# Designing a nanobody against ferrous iron transport protein A

The target is bacterial ferrous iron transport protein A.

Target sequence: MLRPLSDLKSGERGIVRELQGGRRLAARLAGLGLTPGALVGVVHNYGRGPLTVAVLHTRVALGLGQAARVLVETTEAER

Starting nanobody, numbered sequentially along the chain: EVQLVESGGGVVQPGGSLRLSCVASRINIGGNAMAWYRQTPGNQRDWLATINDDGDAVYADSVKGRFTVSRDNAKNTVYLQMNSLRPEDTALYYCRDMNRGYWGQGTLVTVSS

Here is the predicted structure of the unmutated complex.
């Protein structure tokens, strides 16, 4: 199911499907490996403030607002 | 301090429409992404839609084509137009500031025949 990356819990993973925003934001996120089709995993998300995510063997800190603009496909939200 | 106040909830028959409002105070939404969620008893809050600061919007599959999110930055307000309502749309509806993560208190929508 489609969800904002900011809503994934620590330990959940998803496939990037869509980036909401203009070209500048999409280019910045693509430079971090957050492109459609990429696998992303949430390392830390406490629901407030920045998330730490894993993509392309790299850990990246994303602001809540940035993560909210990355739409990911997950199989379910049980974790 | 910061408050998001939803309104416009109520009881409607299936197939009906409602328009929800979310008025923000002590935060200017003009640079923020804003979102709508809903929650049924015993479940997590479900994401429905996000509207970017420039008005661009994305929707969850369950509401795409039926719900429309919009914003009026001059009134510091976000709206959710809900059409073709179904009993499964019955929930407490929340707006959320996606930059800082503030939540509103929710407005109840009941769809029943």
């Amino acid at each position: 199911m489609l969800r904002p990356l900011s809503d994934l819990k620590s330990g959940e993973r998803g496939i990037v499907r869509e980036l909401q925003g203009g070209r500048r934001l999409a280019a910045r996120l693509a430079g971090l490996g957050l492109t459609p089709g990429a696998l992303v995993g949430v390392v830390h998300n406490y629901g407030r403030g920045p998330l730490t995510v894993a993509v392309l063997h790299t850990r990246v800190a994303l602001g809540l607002g940035q993560a909210a603009r990355v739409l990911v496909e997950t199989t379910e939200a049980e974790r | 301090e910061v408050q998001l106040v939803e309104s416009g909830g109520g009881v409607v028959q299936p197939g009906g429409s409602l328009r929800l409002s979310c008025v923000a105070s002590r935060i200017n939404i003009g640079g923020n992404a804003m979102a709508w969620y809903r929650q049924t008893p015993g479940n997590q809050r479900d994401w429905l839609a996000t509207i970017n600061d420039d008005g661009d919007a994305v929707y969850a599959d369950s509401v795409k084509g039926r719900f429309t999110v919009s914003r009026d930055n001059a009134k510091n307000t976000v709206y959710l137009q809900m059409n073709s309502l179904r009993p499964e749309d019955t929930a407490l509806y929340y707006c959320r500031d996606m930059n800082r993560g503030y939540w509103g208190q929710g407005t109840l929508v009941t769809v029943s025949s």

Every structure and outcome here is a computer prediction, and none has been measured in a laboratory.

## CDR3 and CDR1 near the target's Leu64 to Arg69

Candidate 1: what does Gly101 to Glu do in the binder's CDR3?

Result: It is predicted to bind far worse, and the starting design remains the running best. Gly101 only grazes the target's Leu64, and with Glu the nanobody has no reliable placement on the target. The position may lack room for a side chain, or the loop may need glycine's backbone freedom.

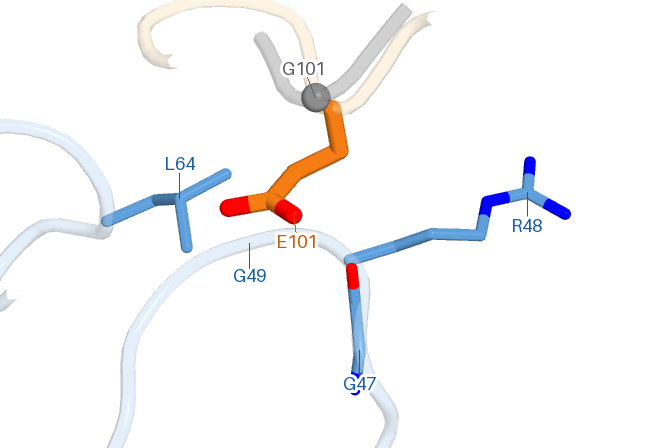
Gly101 to Glu, laid onto the earlier pose near target Arg48 and Leu64, with the old side chain gray, the new one orange and target residues blue. Throughout, dashed lines are the polar contacts of just the one model drawn; the text goes by what most predictions agree on, which may be fewer bonds.

Candidate 2: how does Ala33 to Leu fare in CDR1?

Result: This substitution is expected to enhance affinity and becomes the running best. Ala33 hardly reaches the target's Arg69, whereas Leu rests against both Ala68 and Arg69, probably covering nonpolar surface that alanine leaves open. The binder's Trp47 also gains packing on target Leu2, and its Met98 on target Pro4. These gains appear to outweigh the loss of binder Asn52's contacts with Arg69 and of binder Arg96's hydrogen bond to the target's Gly47 backbone.

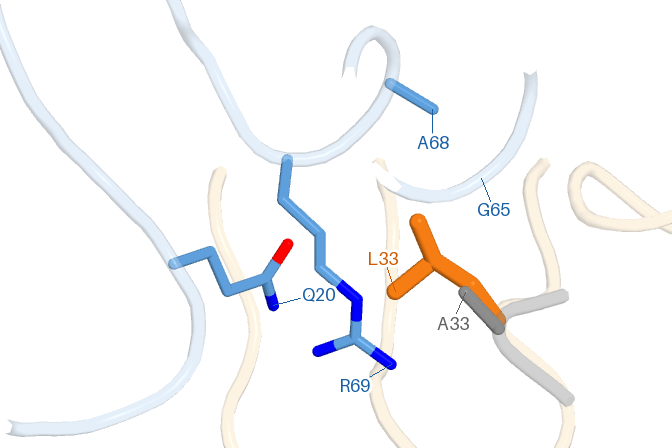
Ala33 to Leu, with target Gly65, Ala68 and Arg69.

Candidate 3: what follows from Leu33 to Gly in CDR1 together with Asn99 to Ser in CDR3?

Result: The pair comes out far behind in the prediction and is dropped. No dependable binding pose emerges. Glycine removes the side chain that lay on the target's Ala68 and Arg69, while Asn99 had only skimmed target Leu64 and Gly65. Lost packing is a plausible cause, but the two effects cannot be separated.

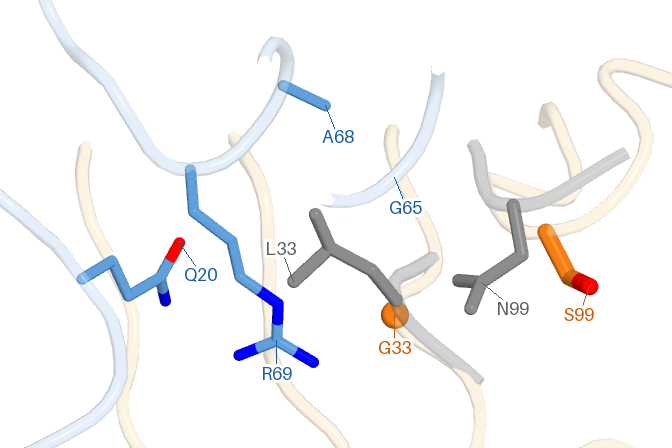
Leu33 to Gly and Asn99 to Ser, laid onto the earlier pose beside target Gly65, Ala68 and Arg69.

Candidate 4: what is the effect of Met98 to Ser in CDR3?

Result: Predicted binding is much weaker, so Met stays. Methionine lies against the target's Pro4 and Ala68, and the serine variant finds no convincing pose. A short, polar side chain is probably a poor match for this nonpolar patch.

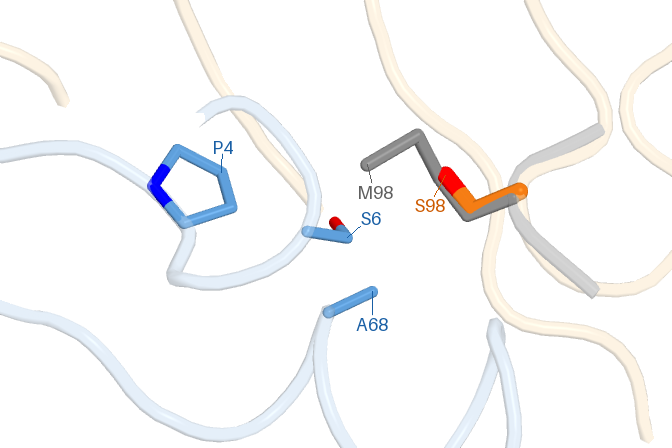
Met98 to Ser, laid onto the earlier pose beside target Pro4, Ser6 and Ala68.

## The three loops around the target's Gln20 and Arg69

Candidate 5: what happens with Thr50 to Leu in CDR2 and Arg100 to Asn in CDR3?

Result: Predicted affinity is about the same, and neither substitution is kept. Thr50 brushes the target's Gln20, and Leu extends that light contact to Ala68 and Leu71. Position 100 stays on the fringe of target Leu64. The binder's Asn52 gains hydrogen bonds to Gln20 and Arg69 while its Asp56 loses a backbone hydrogen bond to Gln20, and these changes may offset each other.

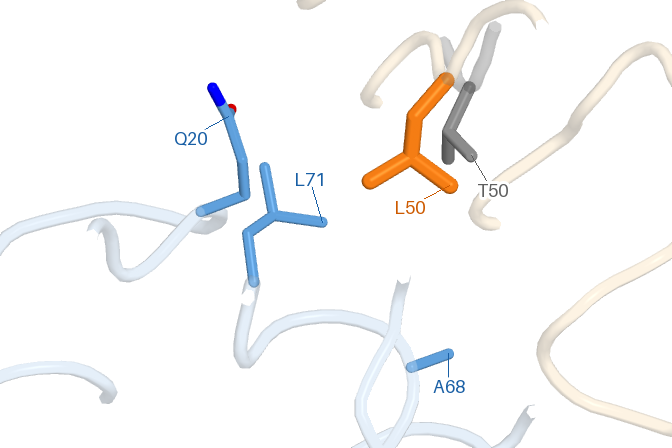
Thr50 to Leu, with target Gln20, Ala68 and Leu71.

Candidate 6: how do Leu33 to Val and Thr50 to Tyr fare together?

Result: They are expected to reduce affinity sharply and are discarded. The complex cannot be modelled with confidence. Valine may be too short to reach the target's Ala68 and Arg69 as leucine does, or tyrosine may crowd the space beside target Gln20, which threonine only brushed. Either or both could be responsible.

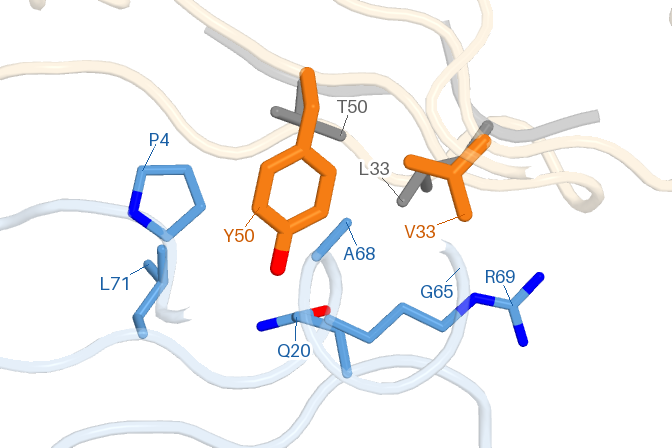
Leu33 to Val and Thr50 to Tyr, with target Gln20, Ala68, Arg69 and Leu71.

Candidate 7: what does Asn99 to Asp do in CDR3?

Result: The nanobody is predicted to bind more tightly, and Asp99 joins Leu33 in the running best. Asn99 made only glancing contact with the target's Leu64 and Gly65, but Asp forms a salt bridge with target Arg69. The two side chains are nearly the same size, so the added negative charge is the likely source of the gain.

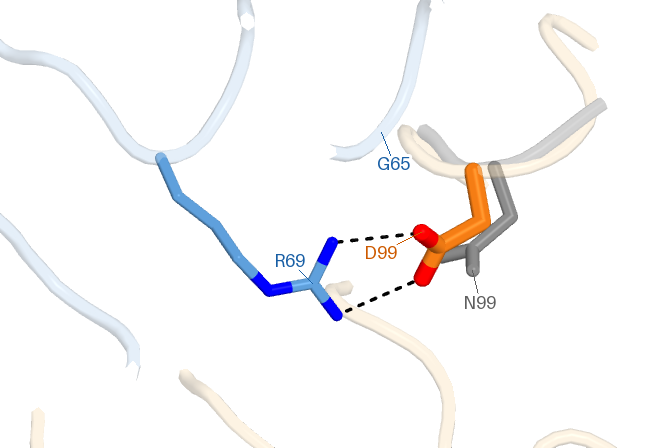
Asn99 to Asp, with target Gly65 and Arg69.

Candidate 8: what comes of Val58 to Thr in CDR2?

Result: It comes out behind in the prediction, and Val is retained. Valine sits against the target's Glu18 and Gln20. Threonine instead hydrogen-bonds to Gln20 and leans on target Leu71, while the backbone hydrogen bond between binder Thr50 and Gln20 disappears. The new bond apparently does not repay the lost contacts, which include the one with Glu18.

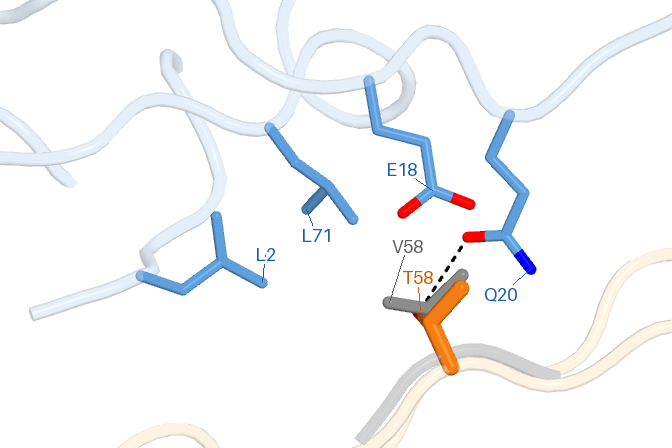
Val58 to Thr, with target Glu18, Gln20 and Leu71.

Candidate 9: how does the design respond to Leu33 to Asp?

Result: It is predicted to bind far more weakly, so Leu33 stays. Leucine's packing on the target's Ala68 and Arg69 gives way to a model with no trustworthy pose. An acid near arginine sounds attractive, but this position seems to need nonpolar contact, and burying a carboxylate is costly. The charge that suits binder position 99 does not suit position 33.

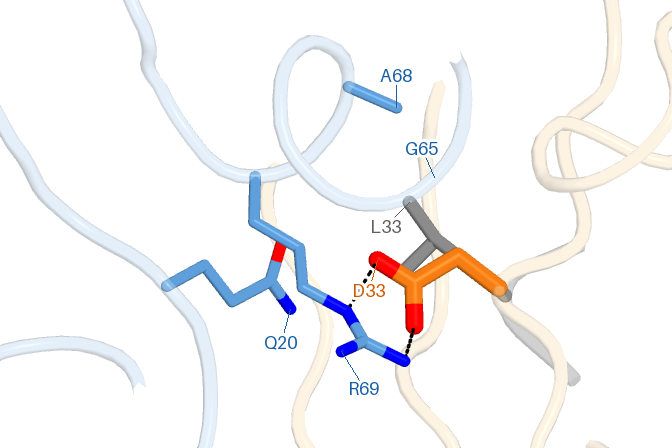
Leu33 to Asp, laid onto the earlier pose beside target Ala68 and Arg69.

Candidate 10: what about Asn52 to Asp in CDR2 with Arg100 to Glu in CDR3?

Result: The prediction is essentially level, and the running best stands. Asn52 just reaches the target's Gln20, and Asp lightly meets Gln20 and Gly21. Glu100, like Arg100, only skirts target Leu64. Neither new acid forms a salt bridge, which may be why even a charge reversal makes so little difference.

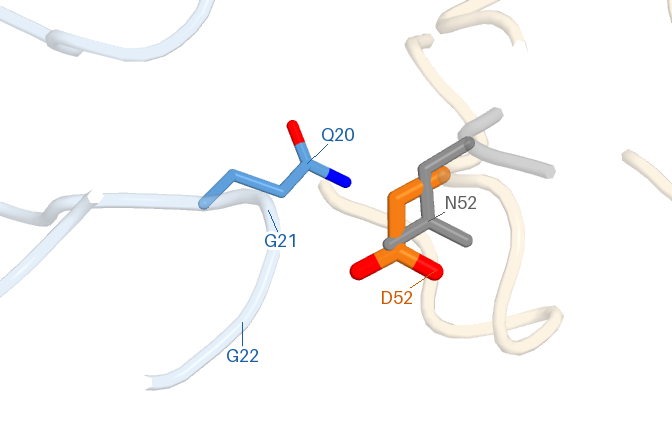
Asn52 to Asp, with target Gln20, Gly21 and Gly22.

## The CDR3 contacts and the CDR2 edge

Candidate 11: what is the effect of Met98 to Leu?

Result: A large drop in affinity is predicted, and the substitution is not kept. Leucine still rests on the target's Ala68 but loses methionine's contact with target Pro4. Being hydrophobic is evidently not enough here: methionine's longer, unbranched chain probably spans the two residues in a way leucine cannot.

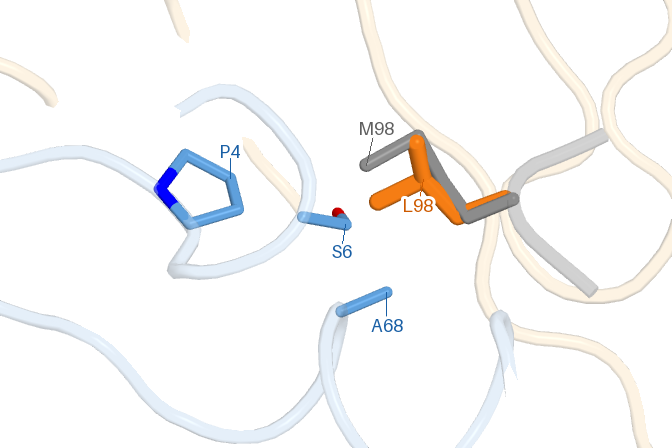
Met98 to Leu, with target Pro4, Ser6 and Ala68.

Candidate 12: how do Ala57 to Lys and Val58 to Thr perform together in CDR2?

Result: This candidate is predicted to bind worse and is set aside. Lys57 grazes the target's Gln20, much as Ala did. Thr58 again trades contact with target Glu18 for packing on Leu71 and a hydrogen bond to Gln20, and binder Thr50's backbone bond to Gln20 is again lost. Since Thr58 alone behaves similarly, it probably accounts for the decline.

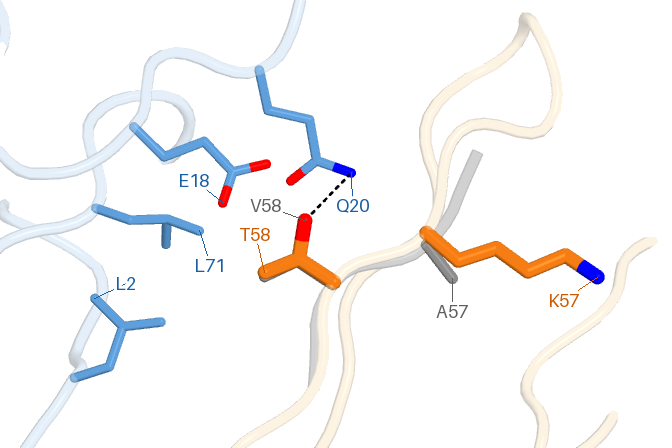
Ala57 to Lys and Val58 to Thr, with target Glu18, Gln20 and Leu71.

Candidate 13: what does Gly101 to Pro do?

Result: The variant falls far behind in the prediction, and Gly stays. Glycine lies at the edge of the target's Arg48 and Leu64, whereas proline presses on Leu64, so the contacts alone do not explain the loss. Taken with the glutamate variant, it suggests that CDR3 needs glycine's small size or unusual backbone angles here.

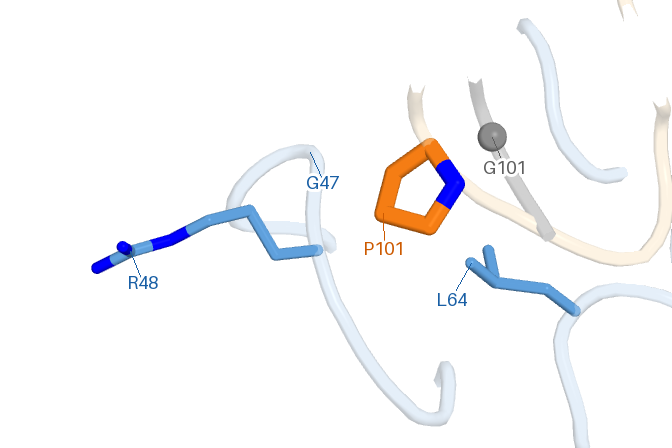
Gly101 to Pro, with target Gly47, Arg48 and Leu64.

Candidate 14: what follows from Leu33 to Glu in CDR1 with Val58 to Ser in CDR2?

Result: Modelled binding is far weaker, and both substitutions are dropped. No credible pose remains. Polar side chains replace the leucine that covered the target's Ala68 and Arg69 and the valine that met its Glu18 and Gln20. The outcome resembles that of Asp33, though Ser58 may share the blame.

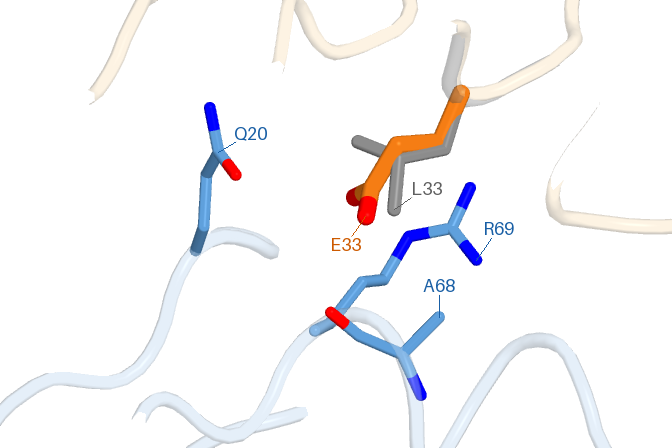
Leu33 to Glu, laid onto the earlier pose beside target Gln20, Ala68 and Arg69.

## CDR2 at the target's Glu18 and Gln20, and CDR3 at its Pro4

Candidate 15: what happens with Ala57 to Thr and Val58 to Lys?

Result: The pair is predicted to bind better, and both substitutions enter the running best. Thr57 remains as marginal to the target's Gln20 as Ala was. Where valine simply lay against Glu18 and Gln20, Lys58 forms a salt bridge with target Glu18 and packs along Gln20 and Leu71. Binder Thr50 exchanges its packing and backbone bond with Gln20 for a different hydrogen bond to it, and binder Asn52 bonds to target Arg69. Lysine's long stem and charged tip offer the likeliest explanation, although it is not tested alone.

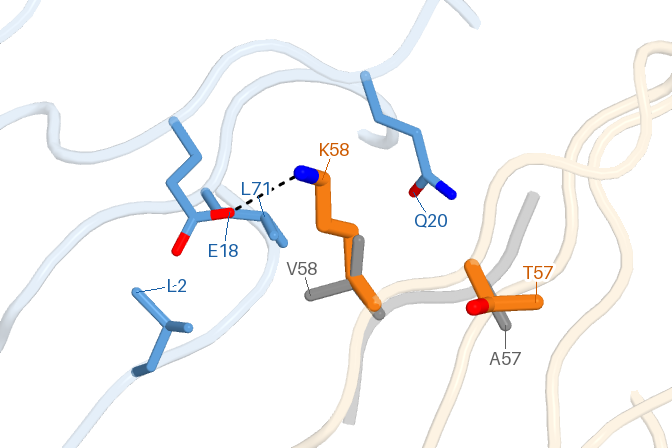
Ala57 to Thr and Val58 to Lys, with target Glu18, Gln20 and Leu71.

Candidate 16: how do Lys58 to His and Arg100 to Tyr fare?

Result: They are expected to reduce affinity, leaving the running best in place. His58 packs against the target's Glu18, Gln20 and Leu71 and hydrogen-bonds to Gln20, but lysine's salt bridge is gone. Tyr100 only brushes target Arg48 and Leu64, little more than Arg did. Histidine is mostly uncharged at neutral pH, so the missing charge pair is the probable cause, though Tyr100 cannot be ruled out.

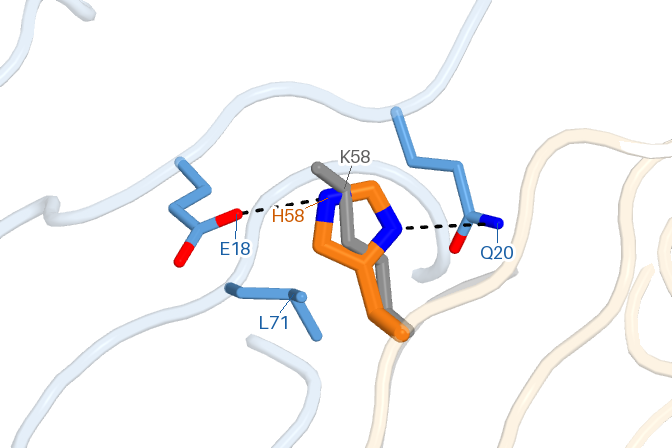
Lys58 to His, with target Glu18, Gln20 and Leu71.

Candidate 17: what comes of Met98 to Thr?

Result: Predicted binding weakens, and Met is kept. Threonine holds on to the target's Ala68 but not Pro4, and the salt bridge between binder Arg96 and target Asp7 is lost too. Serine, leucine and threonine are all shorter than methionine, which supports the idea that reach matters here.

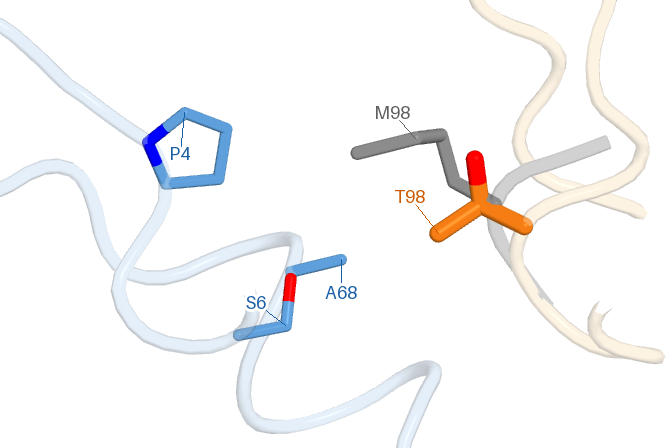
Met98 to Thr, with target Pro4, Ser6 and Ala68.

Candidate 18: what is the effect of Asn52 to Asp with Thr57 to Lys?

Result: Expected affinity hardly changes, and neither substitution is adopted. Asp52 keeps asparagine's packing on the target's Gln20 but loses its hydrogen bond to target Arg69. Lys57, like Thr, only skims Gln20. That hydrogen bond seems dispensable, unless the two substitutions compensate for each other.

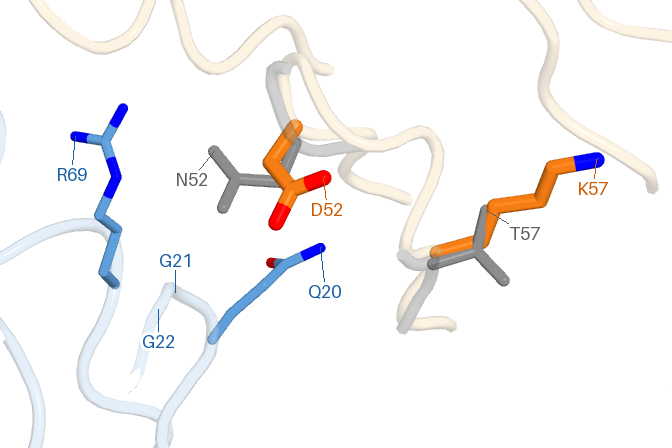
Asn52 to Asp and Thr57 to Lys, with target Gln20, Gly21 and Arg69.

## The complete interface

The overall best is candidate 15, which carries Ala33 to Leu, Ala57 to Thr, Val58 to Lys and Asn99 to Asp. It has a confidently modelled interface and is predicted to bind far better than the starting nanobody.

Final sequence: EVQLVESGGGVVQPGGSLRLSCVASRINIGGNLMAWYRQTPGNQRDWLATINDDGDTKYADSVKGRFTVSRDNAKNTVYLQMNSLRPEDTALYYCRDMDRGYWGQGTLVTVSS

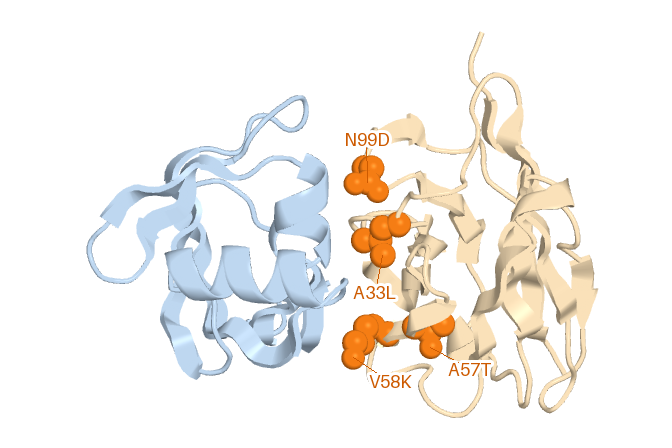
The whole final complex, with the target pale blue, the binder pale orange and the side chains that differ from the start as orange spheres.

## What this target wants from a binder

The predictions favor nonpolar side chains of the right length around the target's Ala68: leucine at binder position 33, covering Ala68 and Arg69, and methionine at 98, spanning Pro4 and Ala68. They also favor charges placed where they can pair, with binder Asp99 meeting target Arg69 and binder Lys58 meeting target Glu18.

Other modelled contacts complete the interface. The binder's Tyr37 and Arg96 hold target Asp7, its Trp47 lies on target Leu2, Pro4 and Leu71, and its Asn43 rests on target Arg79. None of these is substituted, so their preferences are untested. Binder Thr50, Asn52 and Asp56 gather around target Gln20, while binder positions 52, 57 and 100 appear fairly tolerant, judging from paired substitutions.

The predictions argue against an acid at binder position 33, a shorter side chain at 98, replacing Gly101, and giving up the salt bridge at 58 for a hydrogen bond.